# Side-chain requirements of a minibinder for a PqqD family protein

The site on this target, an HPr-rel-A system PqqD family protein from Bacteroidota, poses a mixed chemical problem. A binder has to cover aromatic and aliphatic side chains on helices and strands, satisfy the backbone hydrogen bonds of a strand edge, and accommodate polar and charged groups nearby.

Target sequence: MKITEDIKISDNGFVFNSRTGDSFNLNPFALELMKNIEAEKSFDQIKTEVMEKYDIDDLSFEKDFYEFCALLKHHQIVLQDNPLDFK

Starting minibinder, 93 residues: SNNSAIALQENEDEETVKAGLKDLSTKAQVEMLREMLEAVQRKYKKTEKELKKDPGSESLQKLLKKHEEAIKMYKKLLKEVEAKLAKEEAAAQ

Folding the sequences together gives this model.
Amino acid sequence: MKITEDIKISDNGFVFNSRTGDSFNLNPFALELMKNIEAEKSFDQIKTEVMEKYDIDDLSFEKDFYEFCALLKHHQIVLQDNPLDFK
Amino acid sequence: SNNSAIALQENEDEETVKAGLKDLSTKAQVEMLREMLEAVQRKYKKTEKELKKDPGSESLQKLLKKHEEAIKMYKKLLKEVEAKLAKEEAAAQ
Repeated sequence: MKITEDIKISDNGFVFNSRTGDSFNLNPFALELMKNIEAEKSFDQIKTEVMEKYDIDDLSFEKDFYEFCALLKHHQIVLQDNPLDFK
Repeated sequence: SNNSAIALQENEDEETVKAGLKDLSTKAQVEMLREMLEAVQRKYKKTEKELKKDPGSESLQKLLKKHEEAIKMYKKLLKEVEAKLAKEEAAAQ
């Protein structure tokens, strides 16, 4: 899963999609996940780091992360990839 | 859980957009706002075309109004930031 070239992400969580004209705010957790995706971390690496850092259960994170990835695709922020694709 | 801890929220007001652009230089803010304005203007024209095909659509009417308000907001912000840029460039001479 890769973020498209049309996306600009600020460190404060502001996101602009120049293809669609939409802009968004990410909460701190979503921004951290976007940075990990931008850094091309695998799903397993992202999940491991989240489980170590945050008090969230495995199934809740997997569900929320899949929903987040679907939302990113819907807004054309990412190329069409499965979030379980590993490098 | 019922609520997602991962939040992505579309920006709908001037204060939120200003806060998001604050980390950019004034010149970069102008360039970004021009791109944002142009993109929303394209969406306005597309929605207008779709509304002509279905003039009674309340969803298209609401969407057109949403785009019109975004255009007004971006034009206002762009004018303000362009004025700030001009002042900064004059002070640098």

All structures and binding outcomes here are computed, and none is measured. Each trial makes one or two substitutions in the baseline, the best binder so far, and these are carried forward only if the prediction improves.

## The strand edge and its flanks

Trial 1 makes K22S in the binder's first helix, where the lysine has no steady target contact. The prediction places it about level with the baseline. The serine only grazes target N12, suggesting that neither side chain contributes much.

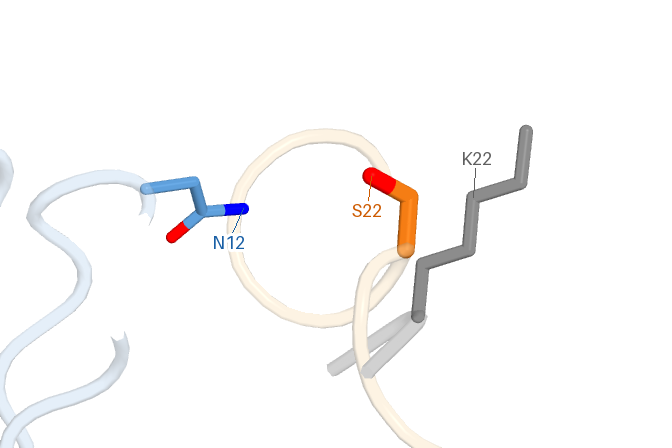
K22S beside target N12, with the old side chain in gray, the new one in orange and the target in blue. Only one of the repeated predictions is pictured each time, with dashes for its possible hydrogen bonds; the discussion ignores those that don't recur across predictions.

Trial 2 makes L8S in the binder's strand, replacing a leucine that rests against target F24, L26 and F68. The substitution is predicted to be detrimental to binding. No reliable pose emerges, but a small polar side chain is probably a poor cover for this hydrophobic patch.

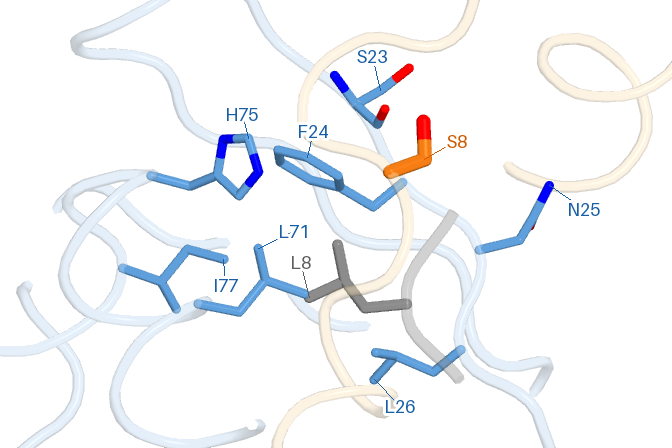
L8S laid onto the earlier design's pose, with target S23, F24, N25, L26, L71, H75 and I77.

Trial 3 combines I6W and G20I. Binder I6, in a loop, contacts target F29, A30, L33, D64 and F68, while G20, in the first helix, brushes target N12 and F14. The model expects greatly diminished binding and cannot place the binder with confidence. Either larger residue could crowd the interface, and their effects cannot be separated.

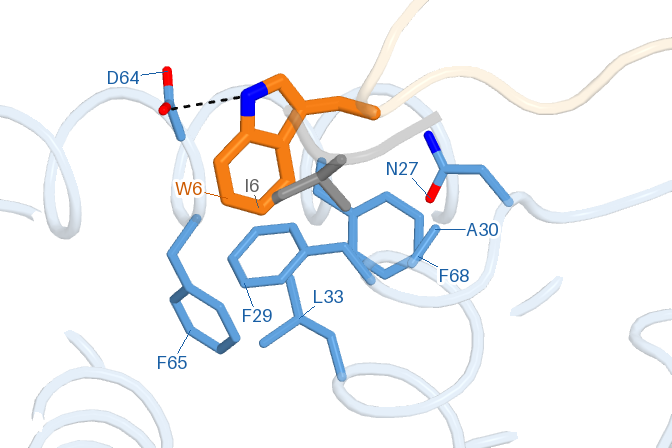
I6W among target N27, F29, A30, L33, D64, F65 and F68.

Trial 4 combines A7S and N11V. Binder A7, just before the strand, lies against target N27 and bonds to it through the backbone. Binder N11 pairs with the backbone of target S23, hydrogen-bonds to S23 and N25, and touches F24. Predicted affinity is gained, and both substitutions enter the baseline. The serine repeats the alanine's contacts. The valine keeps the backbone pairing and nestles against target F14, S23, F24 and N25, while binder M36 also reaches F14. A nonpolar, strand-favoring residue plausibly suits these aromatic surroundings, although neither substitution is tested alone.

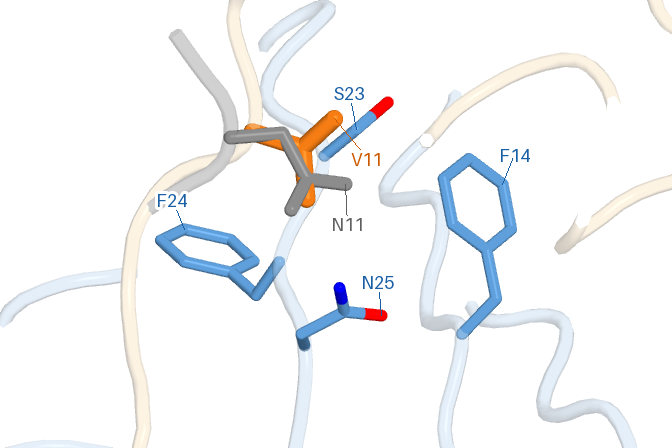
N11V with target F14, S23, F24 and N25.

Trial 5 makes two loop substitutions, S4A and D23S. Binder S4 has no stable partner, and D23 skims target N12. The modelled complex seems about as tightly bound, so neither is kept. The alanine lightly touches target F29 and the serine target S10, D11 and N12, probably too faintly to matter.

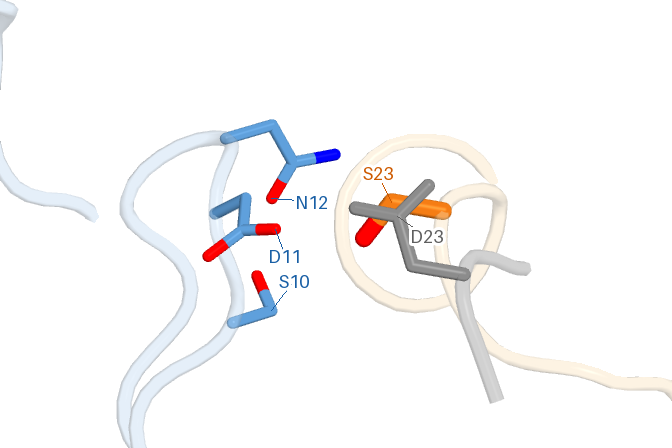
D23S near target S10, D11 and N12.

## The helical contacts and the hydrophobic patch

Trial 6 makes M32K and K43R in the binder's second helix. The methionine lies on target K8 and F16. The lysine at position 43 bonds to the backbone of target T20, touches G21 and forms a salt bridge with D22. Predicted binding deteriorates. The new lysine only grazes target K8, and the arginine pairs with target D6 but presses against the like-charged R19. Binder K66 and Y74 gain polar contacts, whereas V11 loses target F14 and N25. Charge repulsion and lost nonpolar contact may both contribute.

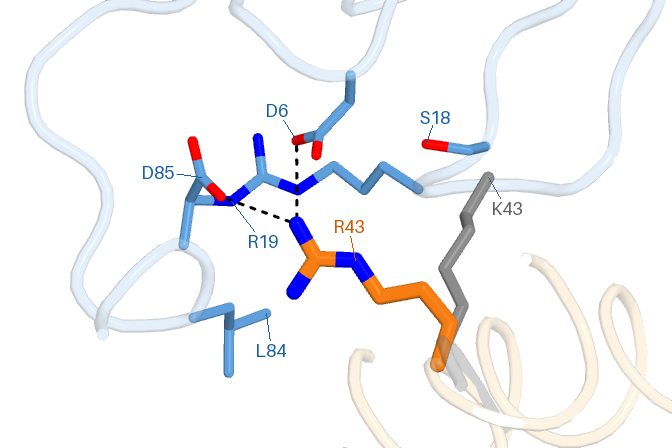
K43R with the old binder laid onto the new pose, showing target D6, S18, R19, L84 and D85.

Trial 7 makes L8Y at the leucine covering target F24, L26 and F68. The model ranks it below the baseline. The tyrosine keeps target F24 but trades the others for L71 and H75, and binder I6 loses target A30. The long, flat ring apparently cannot sit where leucine does.

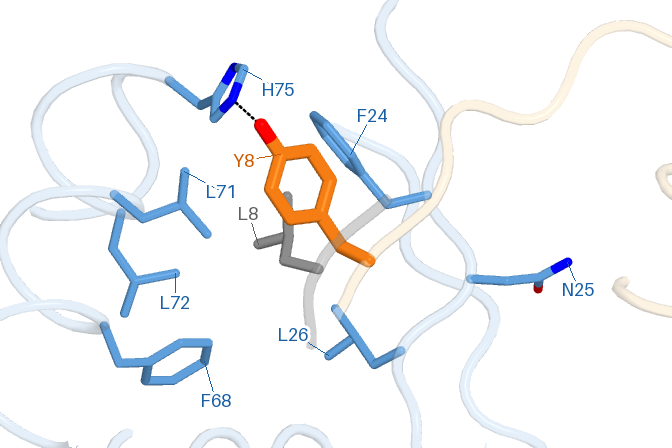
L8Y with target F24, N25, L26, F68, L71, L72 and H75.

Trial 8 pairs L8A, at the same leucine, with D23H, at the aspartate bordering target N12. The pair is predicted to be strongly detrimental, and no dependable pose results. Loss of hydrophobic bulk would agree with L8S, though the histidine may share responsibility.

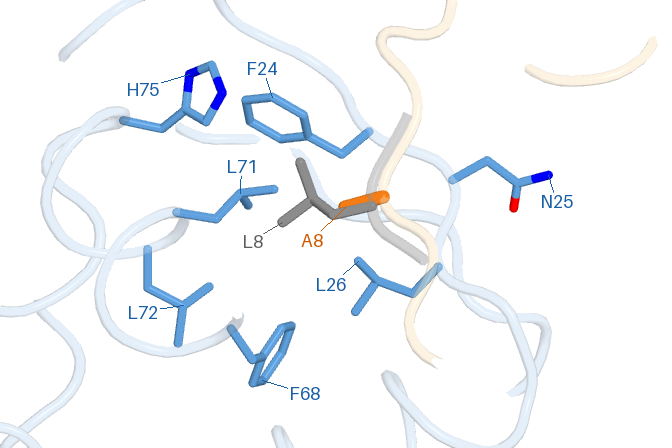
L8A with target F24, N25, L26, F68, L71, L72 and H75.

Trial 9 combines S7L and G20S. Binder S7 hydrogen-bonds to target N27 through its backbone, and G20 lightly touches target S10, N12 and F14. Diminished binding is expected. The leucine reaches target F29, A30, E67, F68 and L71, while binder I6 loses F29 and A30 and binder A5 loses its bond to N27. The new serine bonds to target N12 and N25 and contacts F14. One reading is that the leucine competes with its neighbor for the same surface, so that new contacts displace useful ones.

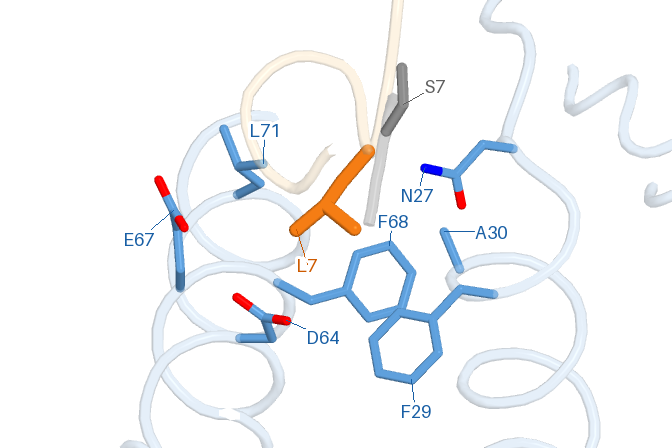
S7L with target N27, F29, A30, D64, E67, F68 and L71.

Trial 10 makes A39K in the second helix, where the alanine just reaches target S18 and G21. Affinity is lost in the prediction. The lysine lies against target G21 and bonds to the S18 backbone, while binder R42 loses its own bond there. The longer residue seems merely to take over an existing interaction, perhaps at the cost of crowding positive charges.

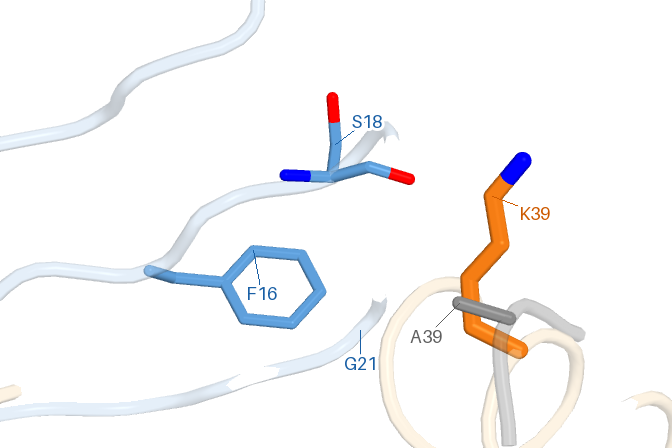
A39K with target F16, S18 and G21.

Trial 11 combines A19T and M36Y. Binder A19, in the first helix, bonds through its backbone to target N12, and M36, in the second, spans target F14 and F16. The modelled complex seems far more loosely bound. The threonine keeps the backbone bond, but the tyrosine retains only target F16, and binder V11 also loses F14. A rigid ring may fit these phenylalanines less well than flexible methionine, although M36Y is not isolated.

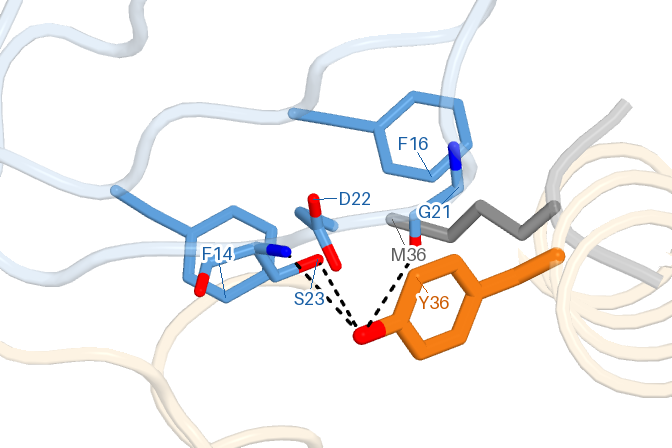
M36Y with target F14, F16, G21, D22 and S23.

## Side chains along the paired strand

Trial 12 makes E10D, shortening a glutamate that rests on target F24 near the like-charged D22. Computed binding deteriorates. The aspartate scarcely reaches target S23 and F24. Binder S4 gains target F29 and D64, but binder I6, S7 and L8 each lose a contact. Glutamate's extra methylene probably helps seat the strand on the aromatic ring.

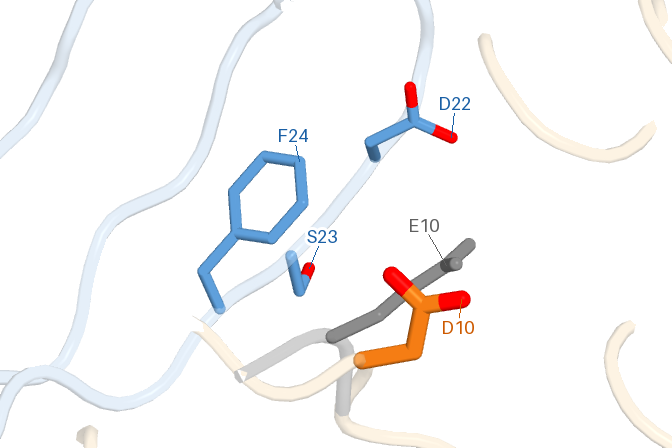
E10D with target D22, S23 and F24.

Trial 13 combines L8G and E10M, replacing two residues that share target F24, with the leucine also covering L26 and F68. The prediction places the pair far below the baseline. The glycine holds no steady contact, the methionine only brushes target D22 and S23, and binder S7 loses its backbone pairing with target N27. Removing an anchor and adding flexibility likely loosens the segment, and removing the negative charge does not compensate.

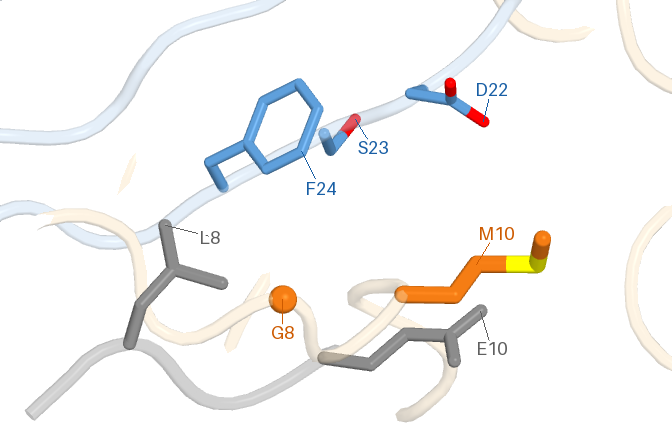
L8G and E10M with the old binder laid onto the new pose, showing target D22, S23 and F24.

Trial 14 pairs L8V, again at the hydrophobic patch, with A19Y, where the alanine's backbone bonds to target N12. The modelled effect on binding is detrimental. The valine keeps target F24, L26 and F68 and adds L71, and the tyrosine preserves the backbone bond. These contacts do not explain the decline.

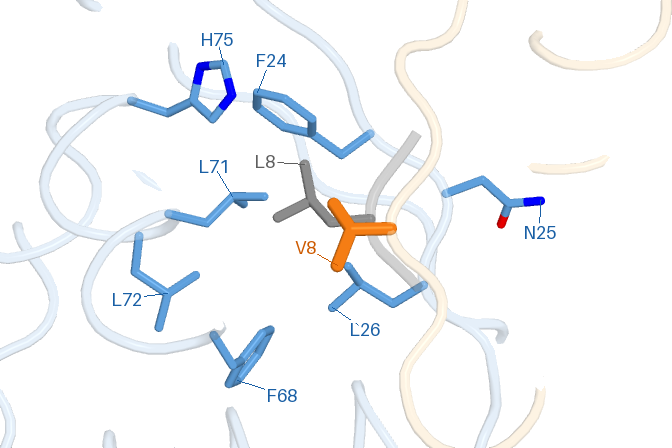
L8V with target F24, N25, L26, F68, L71, L72 and H75.

## The aromatic face of the sheet and its adjoining loop

Trial 15 makes V17I in the first helix, where the valine is in marginal contact with target F14. The model expects improved binding, and V17I joins the baseline. The isoleucine also touches F14 only lightly, and binder V11 loses its contact with that ring. The added carbon may fill space better, but the contacts offer no clear cause.

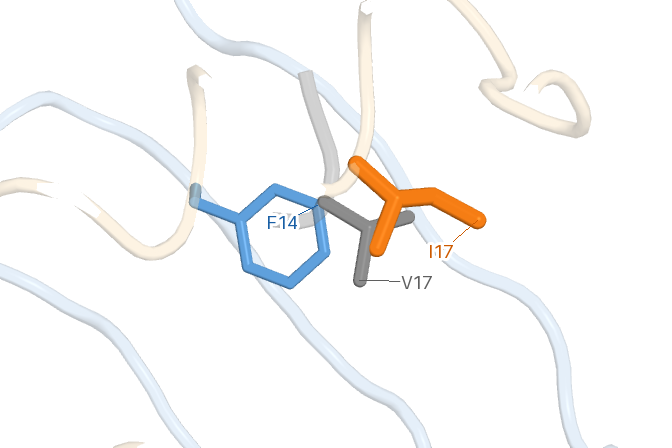
V17I beside target F14.

Trial 16 combines S4H and V11T. Binder S4 lacks a steady contact, while V11 pairs with the backbone of target S23 and lies against S23, F24 and N25. Predicted affinity falls. The histidine meets target F29 and I56, and the threonine keeps S23 and F24 but not N25. Binder I17 gains target F14, while binder A5, G20 and L21 lose contacts. A hydroxyl may suit position 11 less well than a methyl, or the histidine may disturb its loop.

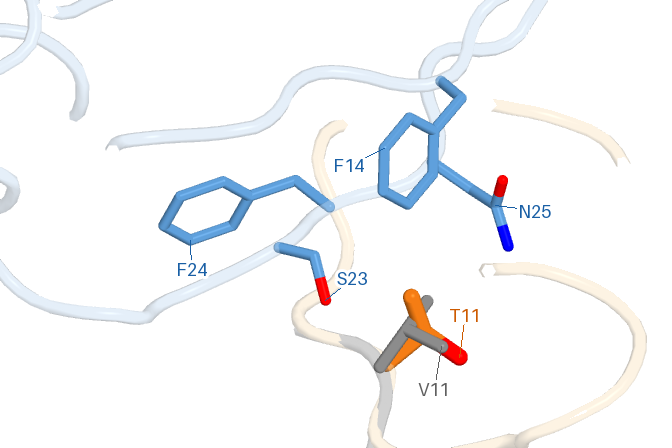
V11T with target F14, S23, F24 and N25.

Trial 17 makes E10V and V11N, changing two strand residues that lie against target F24 and restoring the original asparagine. The computed complex seems more loosely bound. The new valine keeps target F24, and the asparagine regains its hydrogen bonds to S23 and N25. Together with trials 4 and 16, this suggests that nonpolar contact outweighs those bonds at position 11, although each comparison includes a second substitution.

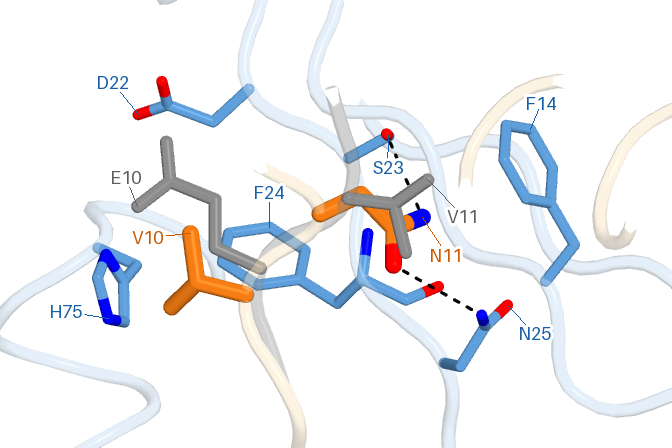
V11N and E10V with target F14, D22, S23, F24, N25 and H75.

Trial 18 makes M36V at the methionine spanning target F14 and F16. Binding deteriorates in the model. The valine contacts target F16 and G21 but misses F14, and binder E35 loses its salt bridge with target K8. Valine is probably too short to cover both rings, and it is less favorable in a helix.

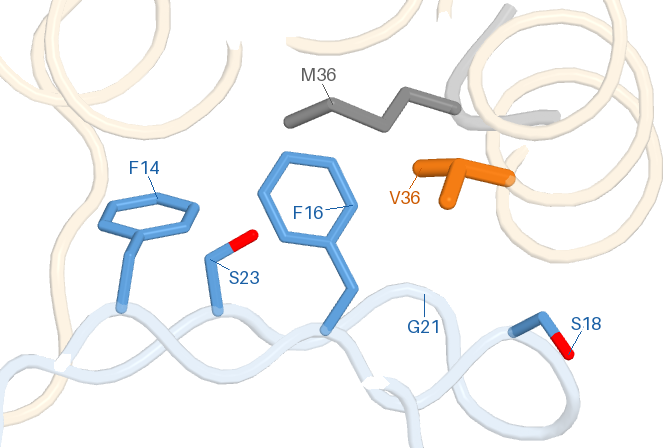
M36V with target F14, F16, S18, G21 and S23.

Trial 19 combines D23S and V40A. Binder D23 skims target N12, and V40, in the second helix, has no lasting target contact. The prediction places the pair above the baseline, and both are kept. The serine settles against target N12, while the alanine remains without a partner. Binder M32 gains target F14, and binder L8 loses target F68. Since D23S gives no clear gain alongside S4A, the benefit may depend on V40A or on the changed baseline.

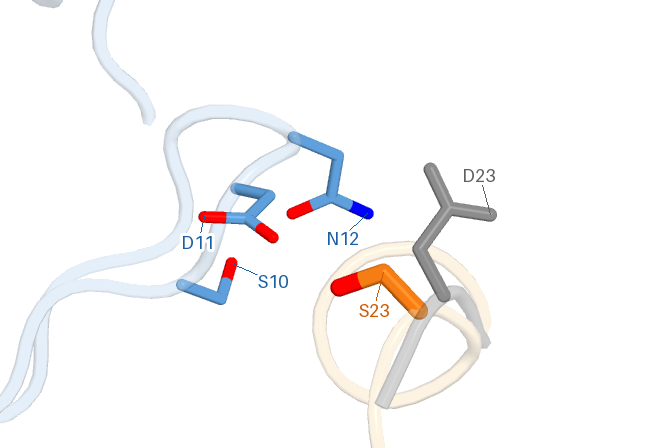
D23S with target S10, D11 and N12.

## The whole interface

The best design comes from trial 19 and carries A7S, N11V, V17I, D23S and V40A. Its predicted binding is far better than that of the starting design, and its interface is modelled with confidence.

Final sequence: SNNSAISLQEVEDEETIKAGLKSLSTKAQVEMLREMLEAAQRKYKKTEKELKKDPGSESLQKLLKKHEEAIKMYKKLLKEVEAKLAKEEAAAQ

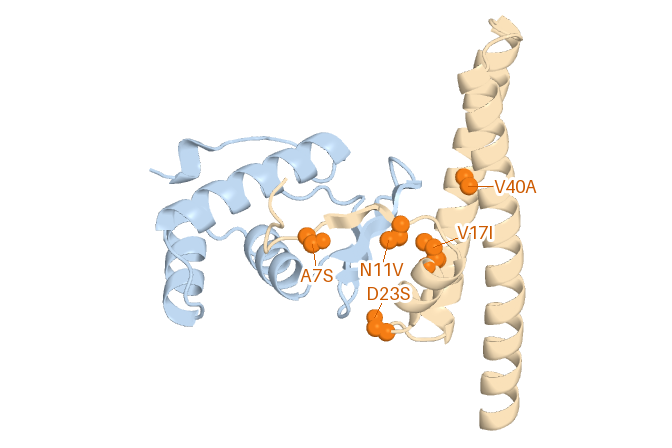
The final complex, with the target in pale blue, the binder in pale orange and side chains that differ from the start as orange spheres.

The predictions favor a binder that pairs its backbone at positions 7, 9 and 11 with target N27, N25 and S23, supported by medium-sized aliphatic anchors. Binder I6 covers the helical surface around target F29 and F68, and binder L8 covers target F24, L26 and L71. Every variant that replaces L8 fares worse, whether the new residue is smaller or larger. Position 7 appears to suit a small residue and position 11 a nonpolar valine, while position 10 prefers glutamate to aspartate.

Over target F14 and F16, the predictions favor aliphatic residues at binder positions 17 and 21 and flexible methionines at 32 and 36. Polar contacts surround this surface: binder E35 and K43 form salt bridges with target K8 and D22, binder R42 bonds to the backbone of target S18, and binder A19, G20 and S23 meet target N12.

Although several comparisons rest on paired substitutions, the predictions argue against added bulk at binder positions 6 and 7, lysine at 32 or 39, and tyrosine or valine at 36. They generally favor preserving the anchors and backbone pairing over adding contacts that displace them.